# Fitting a minibinder to an EF hand protein from Trichomonas vaginalis

The site on this Trichomonas vaginalis EF hand family protein posed a mixed chemical problem: a binder had to cover aromatic and aliphatic side chains while accommodating the acidic and basic residues around them. All structures and binding effects described here were computed, and none was measured.

Target sequence: MSEHRHRSRQTAASLGLSKDQYTEIEEAFNIFDADQSGSIDEKELQTAFRAMGFTVSEKEIEEIMRNYDTKGKHALDKKDFFTVCSNLVAKRDPLKHIKRLFLLFSQDHEYIKIKDLRRIAKELGEEMTEAELQEMIDRFDTDKDGMISEAEFISIMDPAKKYGK

Starting binder, 90 residues: SSSSSDEEKYALAILRILDLLFGDSDDVDDDEFDEDLELIDLLVALTAWVFAYYIKKGNAREARRFLRRFRRKYRITRRVYRRKLRRRRQ

Predicted structure:
Amino acid sequence: MSEHRHRSRQTAASLGLSKDQYTEIEEAFNIFDADQSGSIDEKELQTAFRAMGFTVSEKEIEEIMRNYDTKGKHALDKKDFFTVCSNLVAKRDPLKHIKRLFLLFSQDHEYIKIKDLRRIAKELGEEMTEAELQEMIDRFDTDKDGMISEAEFISIMDPAKKYGK
Amino acid sequence: SSSSSDEEKYALAILRILDLLFGDSDDVDDDEFDEDLELIDLLVALTAWVFAYYIKKGNAREARRFLRRFRRKYRITRRVYRRKLRRRRQ
């Protein structure tokens, strides 16, 4: 019978996290615990996870709440939030999510081209001129090939290099 | 080692974009809307790219104006999607 108390020590090492991962989770928690209550409401969790680069479905959030919100508060305290995030880090690769986004932009090709930006801007109802679209590519195109590689896209989405190095 | 403060500022800007897009308090009834949408992921990613572009240009004021315009568009897009979900339920 696992009636042993959960370990109360909450360090990066005890959670299997790097220092950078721990800092990112702490920053996300602090952003969404704006009233400093020590917890994040269930309704905020999807946004908090997405801020850290996780895509977590509503069904997965329901499972998380079933497993961790034993008192029915519809919120996760800081300790449980860190535990859930450490599990997501261990099972999901935020870099894999950014790479998935790259494939959505490029339509599974090796590069994002100006036509891809034009298509997505149109789908989202954003009216951008050809000059603006070209400038978005040019400012991040380190190889000067007129296109955005996966590595360049990762640099746009992960500027602190938290996932790629 | 001097590049970390710029990268850190940039990462915080990305987190702020996500917070401003999803932190609208009138979204409490959006649970049906949050189900696994590639459109929302594309909107967030495009927003992050455009915001990063304005920051690299050195124009934080334009980045903020752009972000407010995207927040409005995000609300409209979400409302249209919720209407489509209701039609499918009927």
């Amino acid at each position: 019978m696992s009636e042993h108390r959960h370990r109360s020590r909450q360090t990066a090492a005890s959670l299997g996290l790097s220092k950078d991962q721990y800092t990112e989770i702490e920053e996300a928690f602090n952003i969404f615990d704006a009233d400093q209550s020590g917890s994040i409401d269930e309704k905020e969790l999807q946004t908090a996870f997405r801020a850290m680069g996780f895509t977590v479905s509503e069904k997965e959030i329901e499972e998380i709440m079933r497993n961790y919100d034993t008192k029915g508060k519809h919120a996760l305290d800081k300790k449980d939030f860190f535990t859930v995030c450490s599990n997501l880090v261990a099972k999901r690769d935020p870099l894999k999510h950014i790479k998935r986004l790259f494939l959505l932009f490029s339509q599974d090709h090796e590069y994002i081209k100006i036509k891809d930006l034009r298509r997505i801007a149109k789908e989202l109802g954003e009216e951008m001129t050809e000059a603006e679209l070209q400038e978005m590519i040019d400012r991040f195109d380190t190889d000067k090939d007129g296109m955005i590689s996966e590595a360049e896209f990762i640099s746009i989405m992960d500027p602190a290099k938290k996932y790629g190095k | 080692s001097s590049s970390s403060s710029d990268e850190e500022k940039y990462a915080l800007a990305i987190l702020r974009i996500l917070d401003l897009l999803f932190g609208d308090s009138d979204d409490v009834d959006d649970d049906e809307f949050d189900e696994d949408l590639e459109l929302i992921d594309l909107l967030v990613a495009l927003t992050a790219w455009v915001f990063a572009y304005y920051i690299k240009k050195g124009n934080a004021r334009e980045a903020r104006r752009f972000l407010r315009r995207f927040r409005r568009k995000y609300r409209i897009t979400r409302r249209v999607y919720r209407r489509k979900l209701r039609r499918r339920r009927q």

Helix 2 of the binder made most of the initial interface, placing L42, A45, L46 and W49 against hydrophobic target residues. Helix 1 touched target P159, and helix 3 met target E126. Each mutant was made from and compared with the template, meaning the best design up to that point. Edited positions always refer to the binder.

## Mutant 1

The edits were L to M at position 18, D to L at position 34 and F to R at position 70, none of which had steadily touched the target. They were predicted to be tolerated, without gain, and were not kept. Binder L34 reached target T47 and R50. Binder R70 paired with target E126 while binder R69 and K73 let go of it, suggesting a mere exchange of partners.

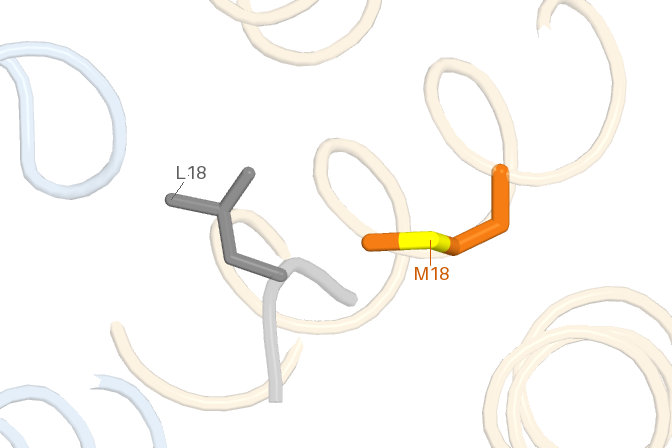
L to M at position 18, with the old side chain gray and the new orange; target residues, blue elsewhere, are too distant to appear. Each close-up shows one of several predicted models, with close polar atoms joined by dashes; the discussion ignores those that don't recur across predictions.

## Mutant 2

Three residues without steady contacts changed: E to W at position 7, D to V at position 19 and D to Q at position 34. The mutant scored level with the template, which stayed. Although the pose shifted, no new side chain engaged the target, probably explaining the indifference.

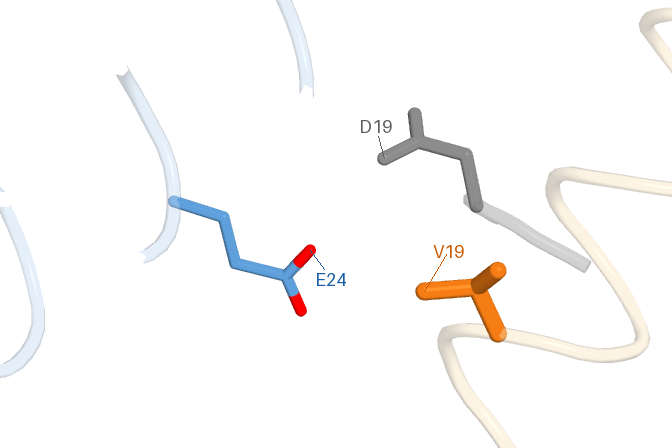
D to V at position 19, near target E24.

## Mutant 3

This mutant combined F to P at position 22, L to F at position 42 and L to P at position 46. Binder F22 had no steady partner, but L42 had touched target L104, F105 and I120, and L46 target A121 and L124. The set was predicted to be severely damaging. No reliable pose emerged. Proline plausibly disrupted helix 2, though its effect was not isolated.

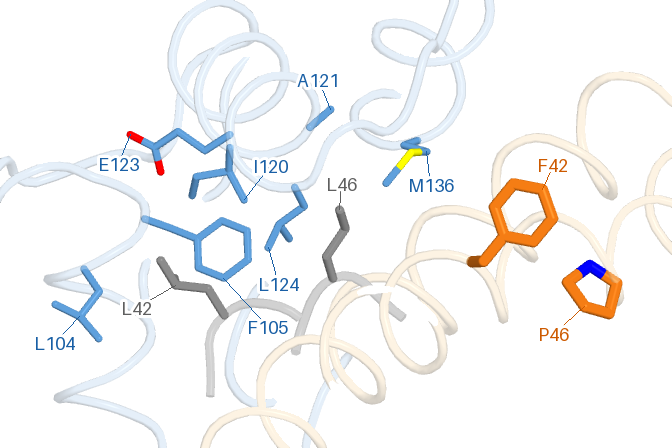
L to F at position 42 and L to P at position 46, overlaid on the template pose by target F105, I120 and L124.

## Mutant 4

L to M at position 12, outside the interface, accompanied A to F at position 45, where alanine had rested against target L101, F105 and M157. The calculation disfavored the pair and could not place the binder confidently. Crowding by the larger ring was one possible cause.

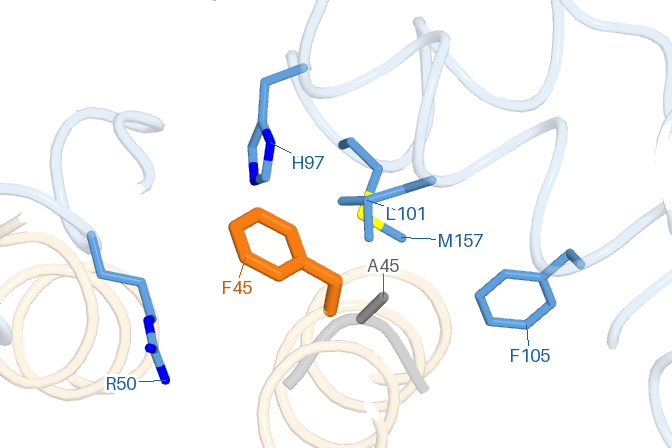
A to F at position 45, overlaid on the template pose by target L101, F105 and M157.

## Mutant 5

Helix 2 received E to T at position 38, L to F at position 42 and W to Y at position 49. Binder E38 had paired with target R100, L42 had met target L104, F105 and I120, and W49 had filled a target pocket including F105, M136, F140 and F153. The mutant scored far below the template, with no dependable pose. Tyrosine may have failed to replace tryptophan's bulk and its hydrogen bond to the target M136 backbone, but all three edits were suspect.

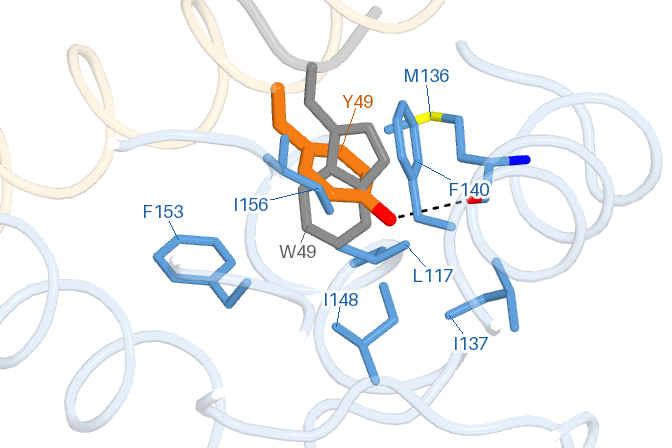
W to Y at position 49, among target M136, F140 and F153.

## Mutant 6

The edits were A to R at position 48, which had touched target M157, and Y to R at position 53, which had hydrogen-bonded to target E135 and lain against M136 and R139. They were expected to reduce affinity. The binding geometry was uncertain, but long cations may have suited neither target M157 nor the positive R139.

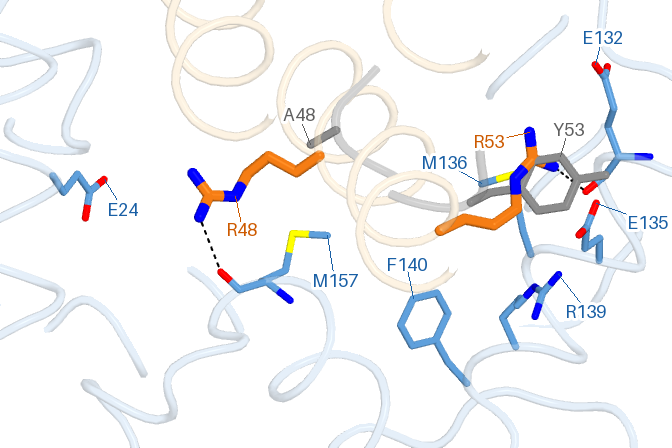
A to R at position 48 and Y to R at position 53, near target E135, R139 and M157.

## Mutant 7

D to N at position 19, previously without a steady partner, came with L to K at position 42, which had contacted target L104, F105 and I120. The pair was predicted to be advantageous and entered the template. Binder K42 lay along target I120 and L124 and formed a salt bridge with E123, despite nearby R119. Lysine's carbon chain and charged tip plausibly suited this hydrophobic edge. However, binder N19 also grazed the target, and a shifted pose paired binder D26 and R79 with target K96 and E27, so credit was not separable.

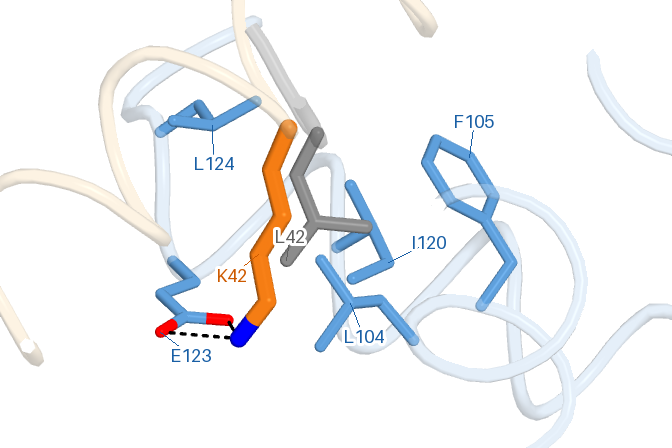
L to K at position 42, beside target I120, E123 and L124.

## Mutant 8

Next came D to N at position 27, W to D at position 49 and L to I at position 85. Binder D27 had sat near the like-charged target E60, W49 in its pocket, and L85 against target T47 and A51. The calculation strongly disfavored the mutant and gave no trustworthy pose. Putting a small carboxylate in the hydrophobic pocket was the likeliest cause.

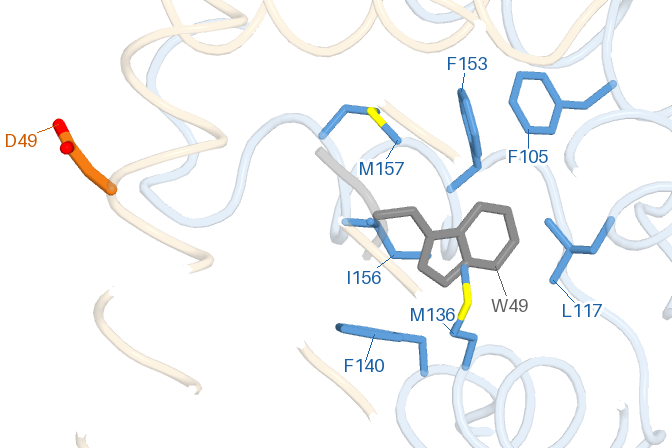
W to D at position 49, overlaid on the template pose among target F105, F140 and F153.

## Mutant 9

The edits were I to Q at position 14, L to Q at position 37 and L to I at position 46. Binder I14 had covered target M157 and P159, L37 had brushed target R50, and L46 had met target I120, A121, L124 and E126. The mutant scored below the template. Binder Q14 only grazed target E24, I46 met target F105 and L124, and two salt bridges vanished as the pose moved. Poorer hydrophobic fit probably contributed.

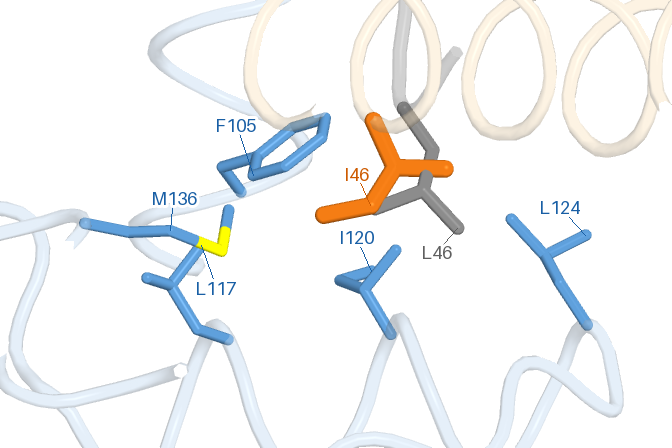
L to I at position 46, near target F105 and L124.

## Mutant 10

This mutant carried D to E at position 29, D to W at position 41 and F to Y at position 66. Binder D29 had been unengaged, D41 had touched target L101, and F66 target E126. The combination was expected to enhance affinity and became the template. Binder W41 spread across target H97, R100, L101 and L104, while Y66 added a hydrogen bond to target E126. Either could have helped, whereas binder E29 found no partner.

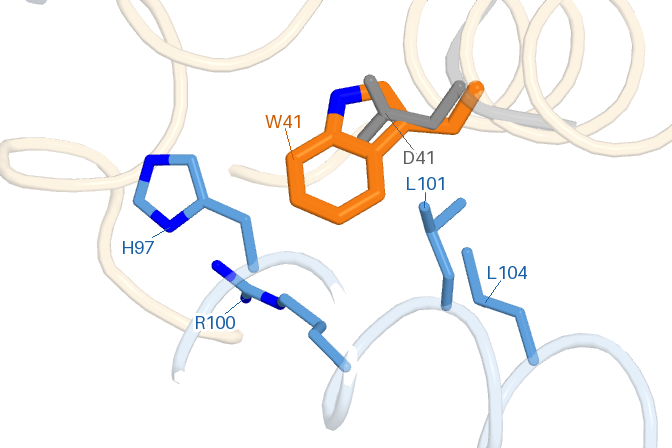
D to W at position 41, with target H97, R100, L101 and L104.

## Mutant 11

D to P at position 27 joined K to M at position 42 and Y to F at position 81. Binder D27 had skimmed target T55, K42 had paired with target E123, and Y81 had no steady contact. These edits were predicted to be damaging. Binder F81 reached target A51, and M42 still touched target I120, but losing the salt bridge at position 42 may have outweighed the gains.

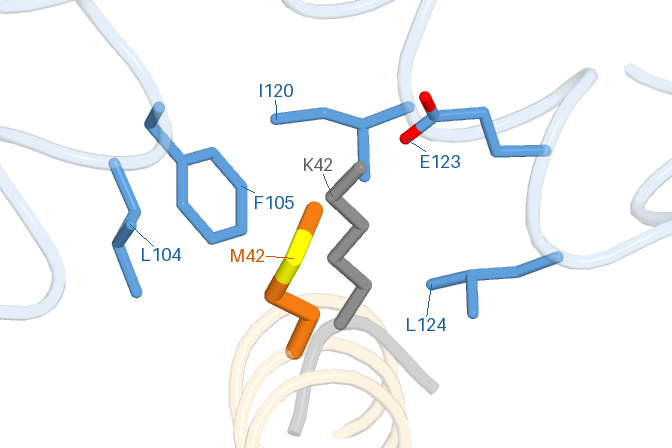
K to M at position 42, beside target I120 and E123.

## Mutant 12

The edits were L to I at position 18, K to M at position 73 and L to G at position 85. Binder L18 had touched target I98 and M157, K73 had bonded to target E126 and the L124 backbone, and L85 was by then unengaged. A large loss of affinity was expected. None of the replacements held the target, and binder I14 lost its packing too. Weakened contacts on two helices, perhaps compounded by glycine's flexibility, offered an explanation.

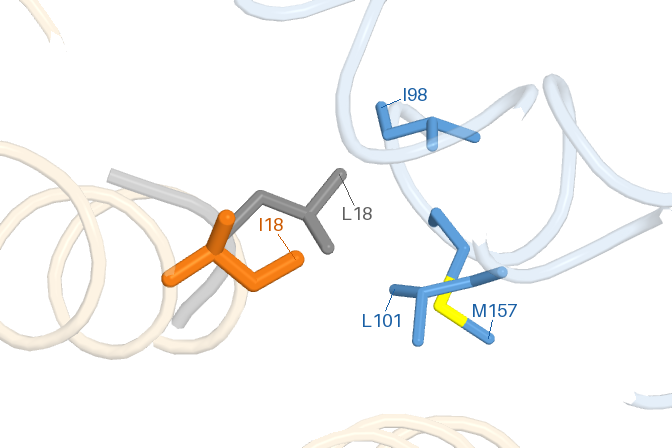
L to I at position 18, near target I98, L101 and M157.

## Mutant 13

N to W at position 19 came with A to F at position 45 and R to H at position 78. Binder N19 had hydrogen-bonded to target E24 and R92, A45 had touched target L101 and F105, and R78 had no steady partner. The calculation disfavored the set. Yet binder W19 packed broadly around target M52 and F54, and F45 reached target I98 and F153. The added packing did not explain the result; lost hydrogen bonds or strain might have.

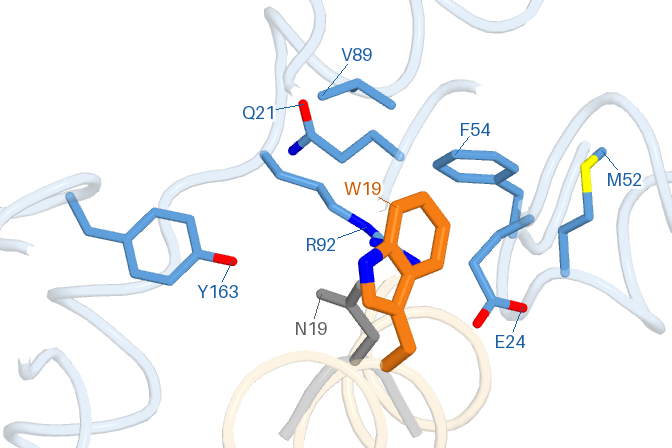
N to W at position 19, among target M52, F54 and R92.

## Mutant 14

The edits were L to M at position 18, L to F at position 21 and D to A at position 26. Binder L18 had met target I98 and M157, L21 had met target L101, and D26 had grazed target T55, R92 and H97. The mutant scored above the template and replaced it. Binder M18 retained target M157, F21 reached target M52 and G53, and A26 touched target D93 and made a backbone hydrogen bond with K91. Since the edit at position 18 had appeared in mutant 1 without gain, the repositioned loop seemed the likelier source.

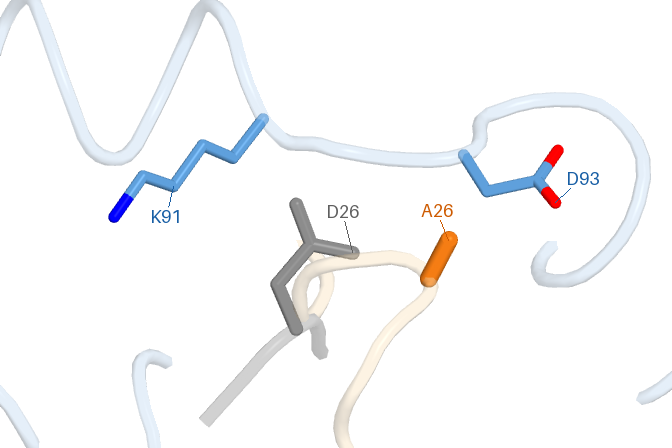
D to A at position 26, beside target K91 and D93.

## Mutant 15

F to E at position 22 was paired with F to Y at position 33. Binder F22 had nestled among target residues including I25, M52, F54 and V89, and F33 had rested on target R100. The pair was expected to reduce affinity. Binder Y33 kept that contact, while E22 left the pocket and paired with target R92. The salt bridge apparently did not repay the lost aromatic packing.

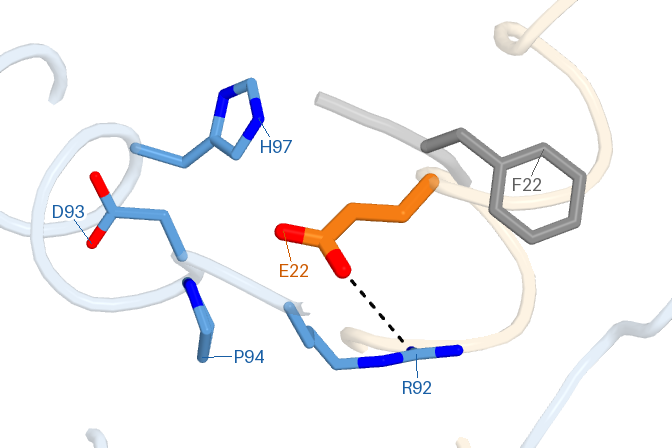
F to E at position 22, near target R92 and H97.

## Mutant 16

F to E at position 22 and F to Y at position 33 recurred on the same template, now with R to G at position 61, which had been outside the interface. This mutant also scored below the template. Binder Y33 stayed on target R100 and E22 touched only target H97, again implicating the vacated pocket.

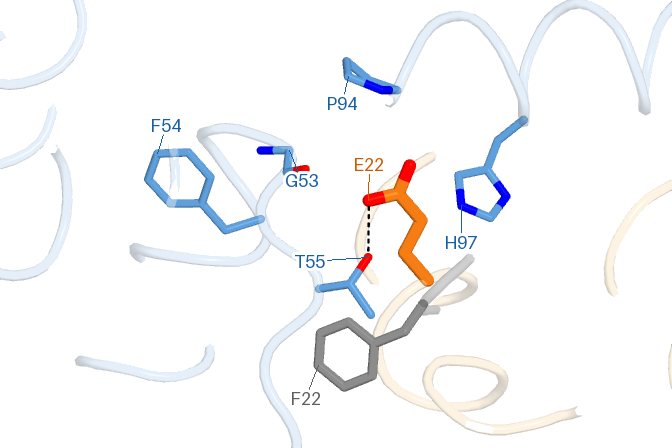
F to E at position 22, near target F54, P94 and H97.

## Mutant 17

F to E at position 22 was combined with A to E at position 26 and W to L at position 41. Binder F22 had occupied its pocket, A26 had met target K91 and D93, and W41 target H97 and L101. The edits were predicted to be damaging. Binder E22 and L41 made only glancing contacts and E26 no steady ones, so each loss could have contributed.

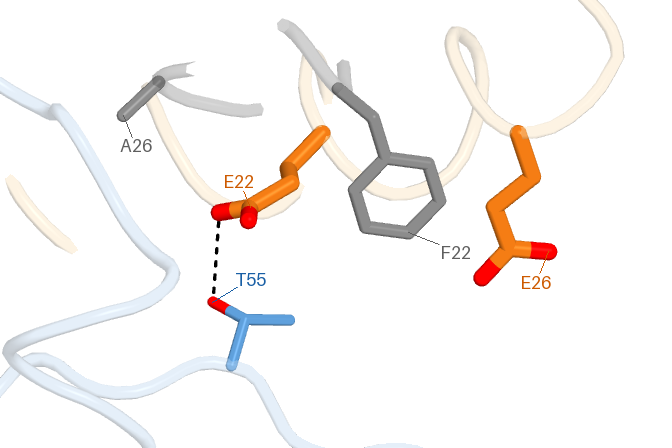
F to E at position 22 and A to E at position 26, with target T55.

## Mutant 18

The edits were A to R at position 11, L to A at position 46 and R to K at position 82. Binder A11 had touched target P159 and A160, L46 target A121 and L124, and R82 had bridged target E24 and E27. The calculation heavily disfavored this mutant. Binder R11 preserved its contacts, but A46 scarcely reached the target and K82 disengaged. Alanine was probably too short, and lysine may have lacked arginine's ability to hold several partners.

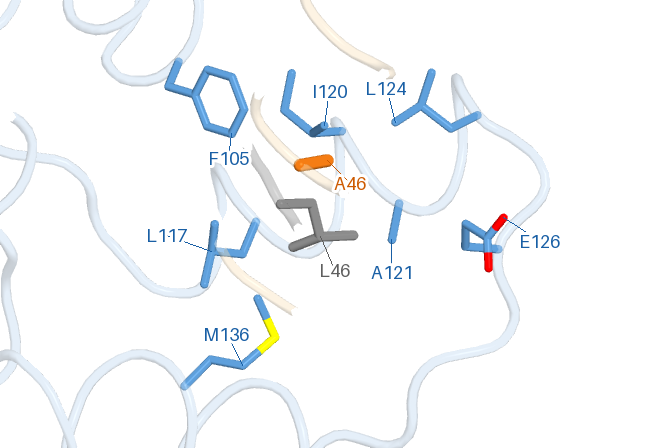
L to A at position 46, among target F105, I120 and L124.

## What the predictions favored

The best design was mutant 14, which included the edits of mutants 7 and 10. It scored far above the start, with a confidently predicted interface.

Final sequence: SSSSSDEEKYALAILRIMNLFFGDSADVEDDEFDEDLELIWKLVALTAWVFAYYIKKGNAREARRYLRRFRRKYRITRRVYRRKLRRRRQ

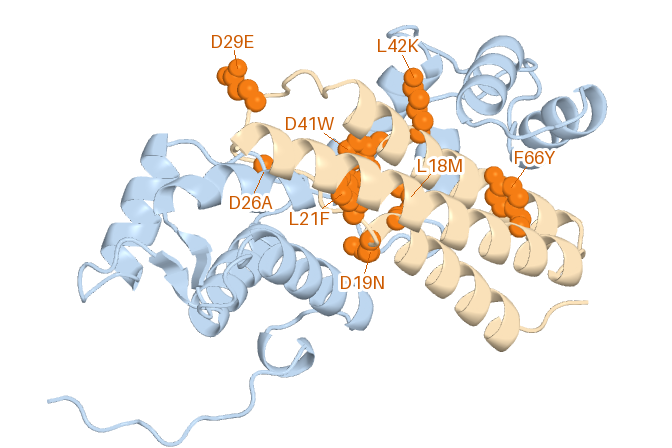
The final complex, with the target pale blue, the binder pale orange and side chains that differ from the start as orange spheres.

Because edits always came in groups, preferences at single positions remained inferences. The predictions favored a hydrophobic core on binder helix 2: tryptophan at 49 in the pocket around target F140 and F153, leucine at 46, small alanines at 45 and 48, and tyrosine at 53. At its edges they favored tryptophan at 41 and lysine at 42, the latter reaching target E123.

Elsewhere on the binder, they favored nonpolar residues at 14 and 18 against target M157, asparagine at 19, and a loop bearing F21, F22 and A26. Helix 3 complemented target acids, with binder Y66 and K73 at target E126 and binder R82 at target E24 and E27.

The calculations argued against charge at binder positions 22 and 49, proline or a short side chain at 46, bulk at 45 and 48, and giving up the salt bridges at 42, 73 and 82.